# Designing a minibinder against a tryptophan site on a bacterial pyrophosphokinase

A tryptophan near the end of a helix is the most distinctive residue of this site on bacterial 2-amino-4-hydroxy-6-hydroxymethyldihydropteridine pyrophosphokinase, an enzyme of folate synthesis.

Target sequence: MDVDTVSRPADFSRRAVALGIGSNLGSRIDHMRTAARRLERSLLAEVRYSRVYETRPARGLEQPPYLNACCVGWTRNEPESLLDSLKQLEWLAGRDPHAPRFASRPLDLDILLYASEVVATPRLTIPHASLPERAFVLVPLAEIAGGWEHPGLGRSIGDLAADIDPTGVRVTSLAVRGGS

Starting minibinder, 70 residues: QKVSPELLKIYKHMLKVLEEQYPYMSDEMKKVFEKFKKLDINDPEFPSKLREQYEKFDKAYDKYMEEKNQ

Predicted structure:
């Protein structure tokens, strides 16, 4: 679902949104699949998912590898309300409600793009600040949103993905949507 | 132990979101939501009970969707 291919929304009632989905703790794919079902139930309509990728930490780091994917869909939530809902889903996936320093990453949900909007508040930056610099975001996002223009850079996601070094981002046979 | 301000904000947001969905819930989903609304924020086990009730809601939703897809 690219912003360019979307018919015009009725009355500002919904906006196209792109999310990053990641996990490096516990049953990683199960965390991502649970999040996807919750997103589709209450937050996003007509959701499409990228393939799932695995990224390994740089040599010498002791962090577990991540699974990463992206999705695009339609939301009726304003950016701040959407952020509150994503924080809710992250909390639900974690066992430690208040101390994320050691178990805080069973699920990461990031707002990557929200229509063509630029948001800069203390709680929220859209487009996501790391989006143009992270292959583990751009590679999966380009699969489903290659035509979407980054409003801050004036370049498409596809063009950004073509310029980035994809080393260390490896496609898996896993899928976020358990449709098969 | 007092619920943290952050967790209280999460709970209040969950209530708002689920209330907006109420007209579209199955009877089972509504029953789980009524128990969700009655959680005691002063209970030391509130965080685990909140997660448990949300998981029950997920199961009720999945069952409803399976029934619709038959």
């Amino acid at each position: 679902m690219d912003v360019d291919t979307v018919s015009r929304p009725a009355d500002f009632s919904r906006r196209a949104v792109a999310l990053g989905i990641g996990s490096n703790l516990g049953s990683r794919i199960d965390h991502m699949r649970t999040a996807a079902r919750r997103l589709e139930r209450s937050l996003l309509a007509e959701v499409r998912y990228s393939r799932v990728y695995e990224t390994r930490p740089a040599r010498g780091l002791e962090q577990p590898p991540y699974l990463n994917a992206c999705c695009v869909g339609w939301t009726r939530n304003e950016p701040e309300s959407l952020l509150d809902s994503l924080k809710q889903l992250e909390w639900l996936a974690g066992r430690d409600p208040h101390a994320p320093r050691f178990a805080s990453r069973p699920l990461d949900l990031d707002i990557l793009l929200y229509a063509s909007e630029v948001v800069a508040t203390p709680r929220l930056t859209i487009p996501h600040a790391s989006l143009p610099e992270r292959a583990f975001v751009l590679v999966p996002l380009a699969e489903i949103a290659g035509g979407w223009e980054h409003p801050g850079l004036g370049r498409s996601i596809g063009d950004l993905a073509a310029d980035i070094d994809p080393t260390g981002v490896r496609v898996t046979s896993l899928a976020v949507r358990g449709g098969s | 132990q007092k619920v943290s301000p952050e967790l209280l904000k999460i709970y209040k947001h969950m209530l708002k979101v689920l209330e907006e969905q109420y007209p579209y819930m199955s009877d089972e989903m509504k029953k789980v939501f009524e128990k969700f609304k009655k959680l005691d924020i002063n209970d030391p086990e509130f965080p685990s009970k909140l997660r448990e009730q949300y998981e029950k809601f997920d199961k009720a939703y999945d069952k409803y969707m399976e029934e619709k897809n038959q």

That tryptophan, Trp91, shares a target helix with Asp84, Ser85, Gln88 and Leu92, while another target helix presents Arg38 and Arg41. The binder's first helix lies along the tryptophan-bearing stretch, and its third runs from there to the arginines.

Every structure and outcome here is computed, and none is confirmed by experiment. Each round mutates the parent, the best design so far, and is compared with it.

## The third helix and the target's arginines

Round 1 makes Phe57Gln, and the modelled interaction gets weaker. The binder's phenylalanine rests against target Arg41, whereas glutamine finds no lasting partner, and binder His13 also loses its hydrogen bond to the backbone of target Ser85. An aromatic ring offers arginine a broad, flat surface, which a flexible amide probably cannot replace. Phe57 stays.

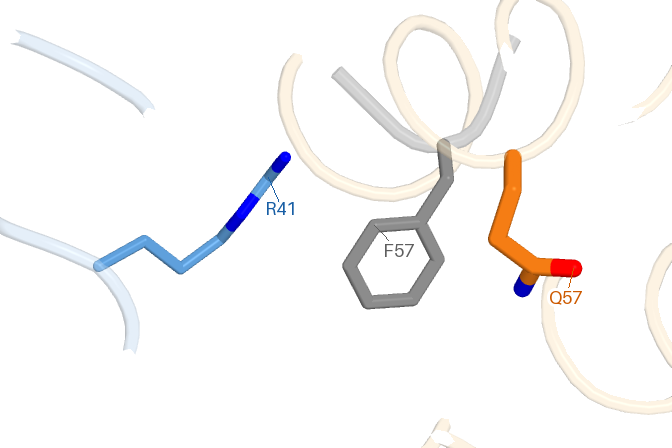
Phe57Gln beside target Arg41, with the old side chain in gray, the new one in orange and the target in blue. Throughout, dashed lines are the polar contacts of just the one model drawn; the text goes by what most predictions agree on, which may be fewer bonds.

Tyr54Ala/Glu55Asp, in round 2, comes out behind in the prediction. The binder's tyrosine lies against target Arg38 and Leu92 and hydrogen-bonds to Arg41 and Gln88, while alanine keeps only the Leu92 contact. Binder Asp55 forms a salt bridge with target Arg38, which the glutamate only grazes, and binder His13 loses its packing against target Ser85. Losing the tyrosine plausibly outweighs the new bridge, though the mutations are not tested separately. Neither is kept.

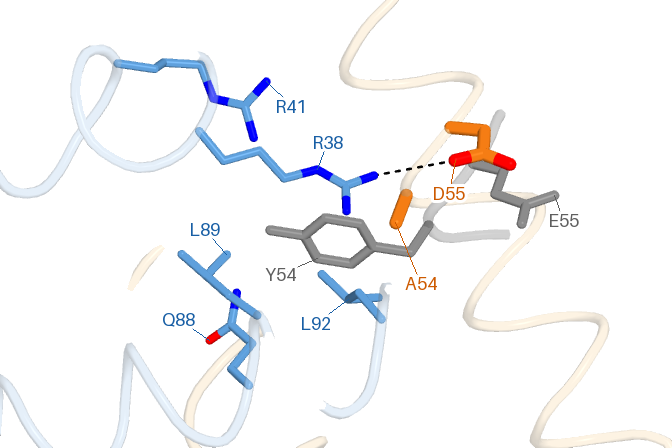
Tyr54Ala/Glu55Asp with target Arg38, Arg41, Gln88, Leu89 and Leu92.

## The first helix along the tryptophan-bearing stretch

With Ile10Ala in round 3, the modelled interaction gets much weaker. Isoleucine fits against target Gln88 and Trp91, but alanine merely brushes Asp84 and Gln88. Hydrogen bonds also disappear between binder His13 and the target's Ser85 backbone, and between binder Tyr54 and target Gln88. Hydrophobic bulk here appears both to cover the tryptophan and to hold neighbouring contacts in place, and the parent keeps Ile10.

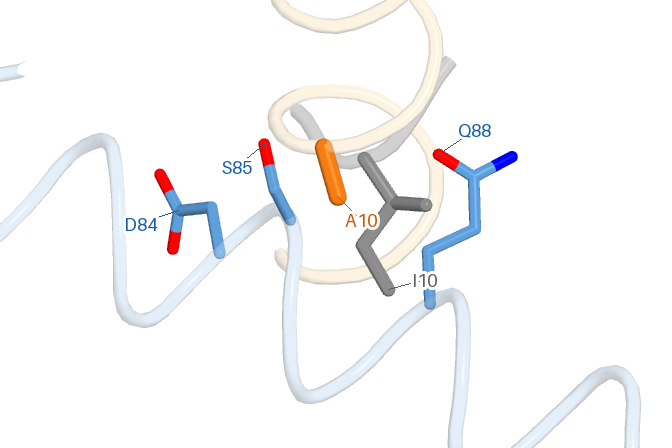
Ile10Ala near target Asp84, Ser85 and Gln88, with the old binder laid onto the new pose.

Round 4 tries Val17Asn, which finishes about level with the parent in the prediction. Valine sits just within reach of target Ser42 and Ser85, and asparagine makes a hydrogen bond to Ser85. A polar group gives up bonds to water to make such a contact, which may explain why there is no net gain. Val17 remains.

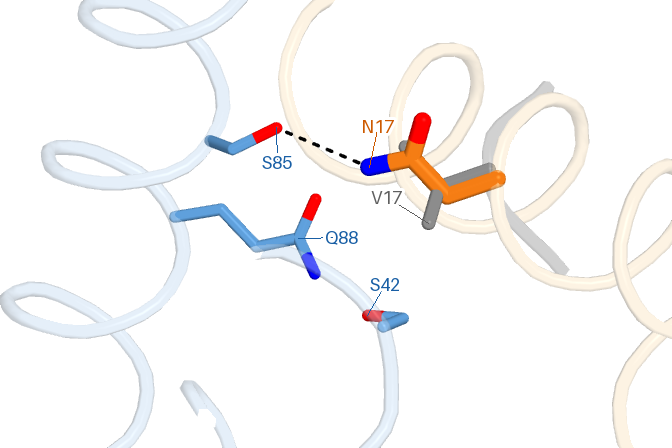
Val17Asn with target Ser42, Ser85 and Gln88.

Leu7Arg comes out behind in the prediction in round 5 and is dropped. Leucine leans on target Trp91, while arginine settles on nothing in the target. Binder Ile10 and Met14 lose the tryptophan too, with Ile10 now meeting target Asp84 and Lys87, and binder His13 trades its bond to the target backbone from Ser85 to Ser81. This suggests that the helix shifts without a nonpolar residue at position 7.

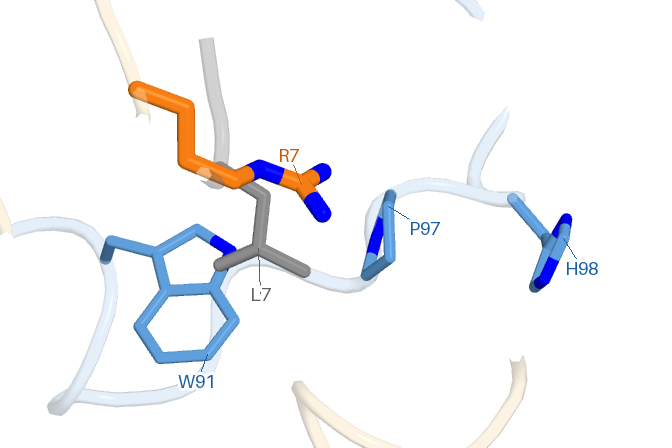
Leu7Arg with target Trp91, Pro97 and His98.

In round 6, His13Thr makes the modelled interaction stronger. Histidine contacts target Asp84 and Ser85, hydrogen-bonding to the serine's side chain and backbone, whereas threonine retains only the Asp84 contact. Meanwhile, target Gln88 exchanges its hydrogen bond with binder Tyr54 for one with the backbone of binder Met14. The smaller side chain may let the helices sit together more comfortably, despite the lost serine bonds. This design becomes the parent.

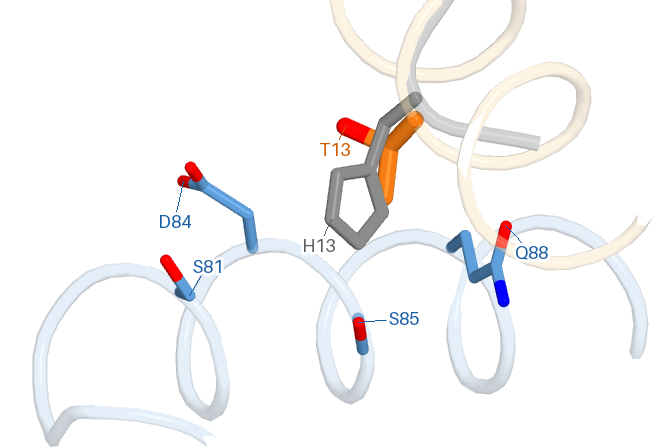
His13Thr with target Ser81, Asp84, Ser85 and Gln88.

## Around target Trp91, Leu92 and Ser42

Round 7 combines Leu50Trp/Arg51Leu and comes out far behind in the prediction. In the parent, both third-helix residues touch target Trp91, and Arg51 also hydrogen-bonds to its backbone. The mutant cannot be placed reliably on the target, so there are no new contacts to interpret. Crowding by the added tryptophan and loss of the arginine's bond are both possible causes. The pair is discarded.

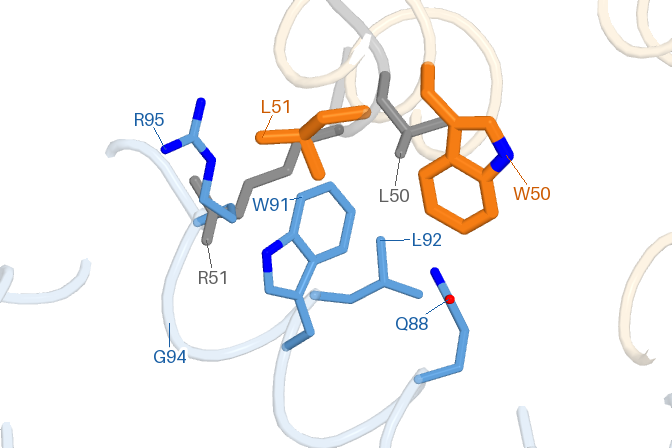
Leu50Trp/Arg51Leu with target Gln88, Trp91, Leu92, Gly94 and Arg95.

Gln21Glu follows in round 8, and the modelled interaction weakens. This first-helix glutamine rests on target Ser42 and hydrogen-bonds to the backbone of Arg41, while glutamate hardly reaches either. Target Gln88 also switches its bond from the binder's Met14 backbone back to Tyr54. Glutamate has nearly the same shape but lacks the amide's hydrogen-bond donor, a likely reason for the loss. Gln21 is retained.

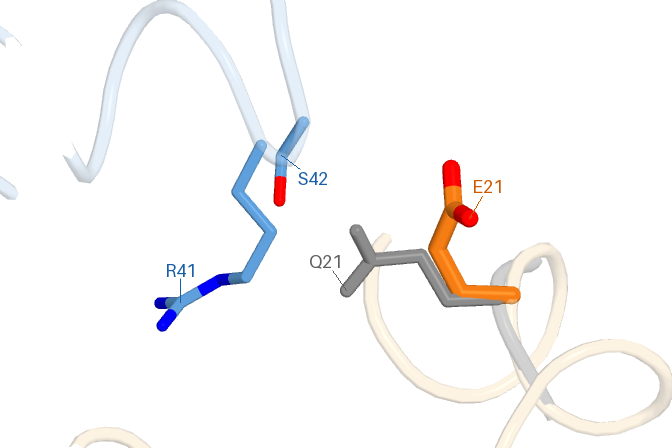
Gln21Glu beside target Arg41 and Ser42.

Met14Trp/Arg51Ile, in round 9, leaves the modelled interaction much weaker, and the parent stands. Binder Met14 nestles among target Gln88, Trp91 and Leu92, and binder Arg51 bonds to the Trp91 backbone, but the mutant's position on the target is too uncertain to read. Tryptophan may be too large for the methionine's space, and an isoleucine side chain cannot hydrogen-bond. Either could be responsible.

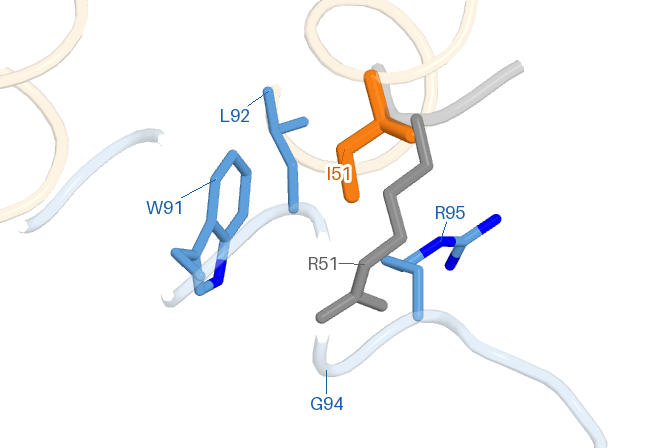
Arg51Ile with target Trp91, Leu92, Gly94 and Arg95.

Round 10 brings Met14Ile/Ser48Lys, which comes out far ahead in the prediction. Ile14 keeps the contacts with target Gln88 and Leu92 but gives up Trp91 and the backbone hydrogen bond to Gln88. Binder Thr13 now meets target Gln88, and binder Pro47 reaches target Trp91. Position 48, in the third helix, has no consistent target partner as either serine or lysine. A compact, branched residue at 14 may allow a closer fit, although an indirect effect of the lysine cannot be excluded. Both mutations pass into the parent.

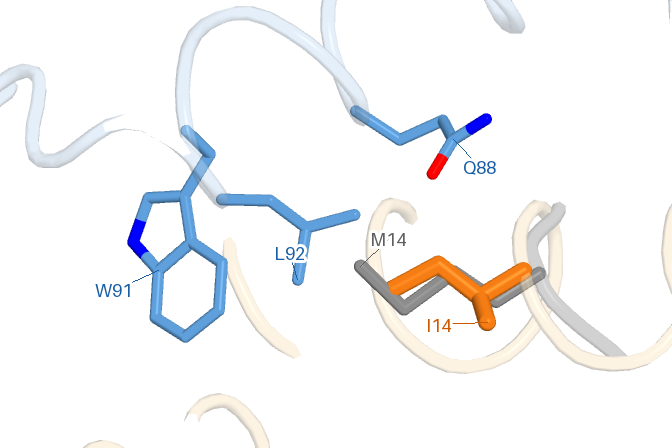
Met14Ile with target Gln88, Trp91 and Leu92.

After Leu50Phe in round 11, the modelled interaction is much weaker. Leucine touches target Trp91, and phenylalanine adds Leu92. Binder Ile14, Tyr54 and Asp58 also gain packing against target Trp91, Arg41 and Arg38, respectively, while binder Thr13 loses target Asp84 and binder Pro47 loses Trp91. These contacts do not readily explain so large a drop, though the ring may distort a snug fit around the tryptophan. Leu50 stays.

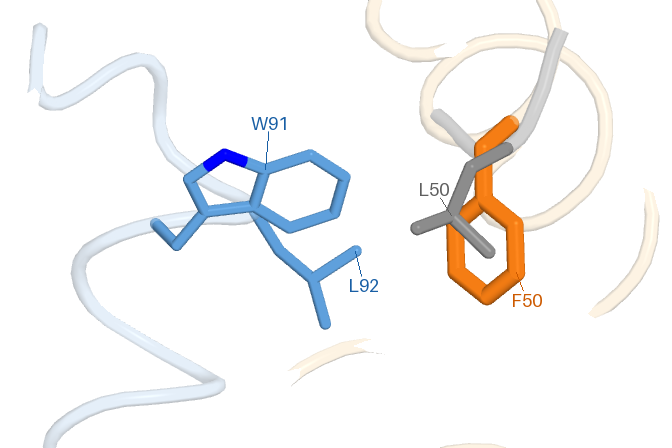
Leu50Phe beside target Trp91 and Leu92.

Round 12 pairs Leu7Lys/Val17Gln and falls far behind in the prediction. Lysine abandons the leucine's contact with target Trp91, and glutamine replaces the valine's current contact, target Leu43, with a hydrogen bond to Ser85. Binder Thr13 also loses target Asp84. The earlier results for Leu7Arg and Val17Asn make position 7 the likelier cause, but this round does not isolate it. Neither mutation is carried forward.

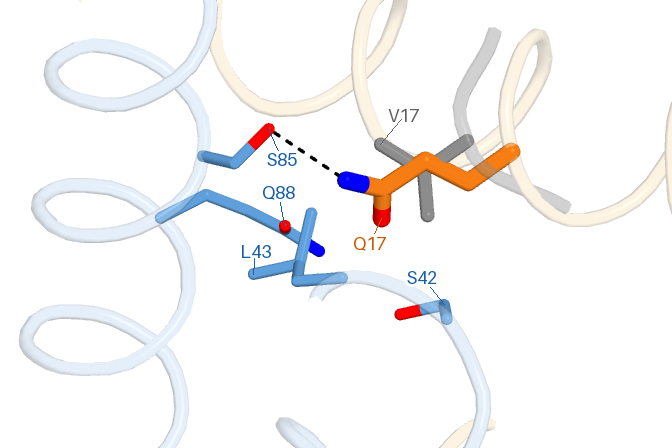
Val17Gln with target Ser42, Leu43, Ser85 and Gln88.

## Behind the binding face

Ile41Thr, in round 13, leaves the modelled interaction essentially unchanged. This binder loop position makes no persistent contact with the target in either form, so its added polarity presumably matters little to the interface. The parent keeps isoleucine.

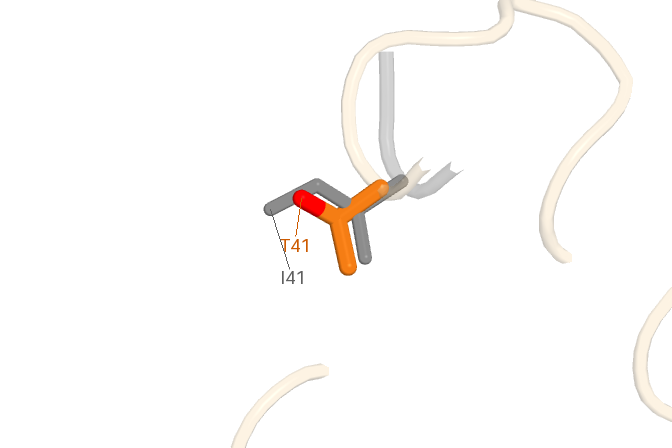
Ile41Thr in the binder, with no target residue close enough to be drawn.

In round 14, Phe36Ile comes out ahead in the prediction and joins the parent. The position lies in the binder's second helix, and neither side chain engages the target, so contacts offer no explanation. A smaller hydrophobic residue might adjust how the binder's own helices fit together.

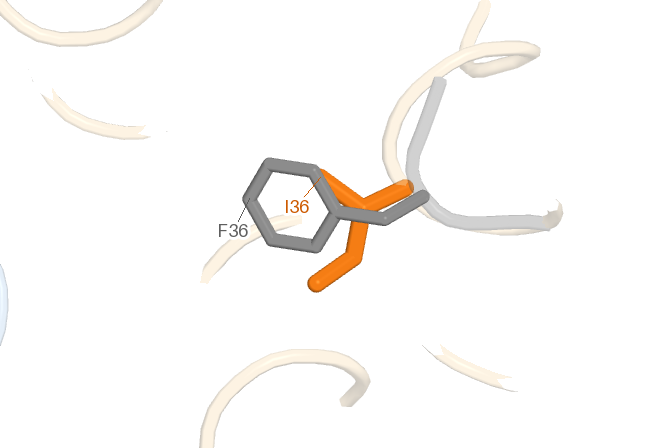
Phe36Ile in the binder, with no target residue near enough to show.

## The two ends of the third helix

Round 15 makes Arg51Glu/Asp62Ser, and the modelled interaction gets much weaker. In the parent, Arg51 lies against target Trp91 and Leu92 and bonds to the Trp91 backbone, while Asp62 only skims target Arg37. The mutant yields no trustworthy arrangement of the complex. Glutamate reverses the charge and cannot donate the arginine's hydrogen bond, making it the more plausible cause, though Asp62Ser may contribute. Both are set aside.

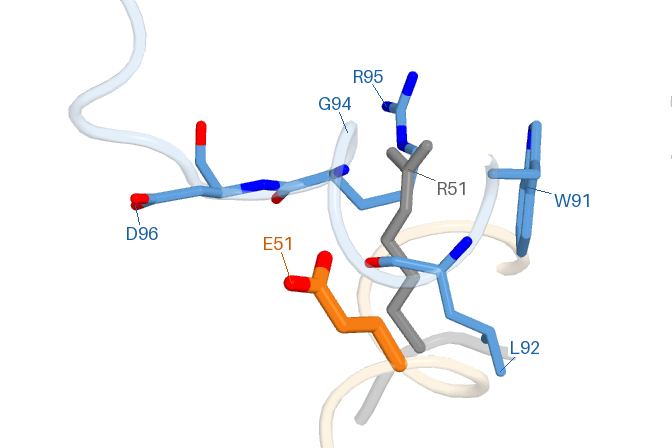
Arg51Glu with target Trp91, Leu92, Gly94, Arg95 and Asp96.

## The interface as a whole

The best design is the one from round 14, carrying His13Thr/Met14Ile/Phe36Ile/Ser48Lys. It comes out far ahead of the starting design in the prediction, and its interface is modelled with confidence.

Final sequence: QKVSPELLKIYKTILKVLEEQYPYMSDEMKKVFEKIKKLDINDPEFPKKLREQYEKFDKAYDKYMEEKNQ

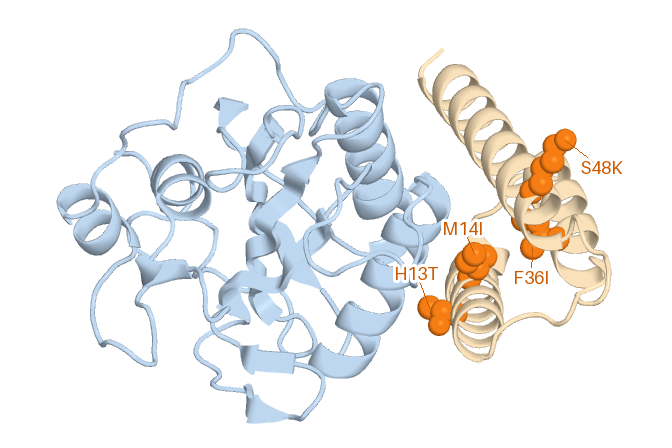
The whole final complex, with the target in pale blue, the binder in pale orange and the side chains that differ from the start as orange spheres.

The predictions favor a close-fitting aliphatic surround for target Trp91 and Leu92, supplied by binder Leu7, Ile10, Ile14 and Leu50, with Pro47 alongside. They also favor keeping binder Arg51, which bonds to the target backbone: every design lacking it falls far behind, although each carries a second mutation.

Along the binder's first helix, the predictions prefer a small threonine to histidine at 13 and a neutral amide to an acid at 21. Facing the target's arginines, they favor the aromatic binder residues Tyr54 and Phe57. The binder's Tyr61 contact and its Lys9 and Asp58 salt bridges are present in the final model but untested. Away from the target, isoleucine is preferred to phenylalanine at binder position 36.

On the same computed evidence, the binder changes to avoid are a positive charge at 7, truncation to alanine at 10 and probably 54, and aromatic bulk at 50 and possibly 14. An added hydrogen bond or extra contact does not by itself strengthen the modelled interaction, which seems to depend more on how well the side chains fit around the target's tryptophan.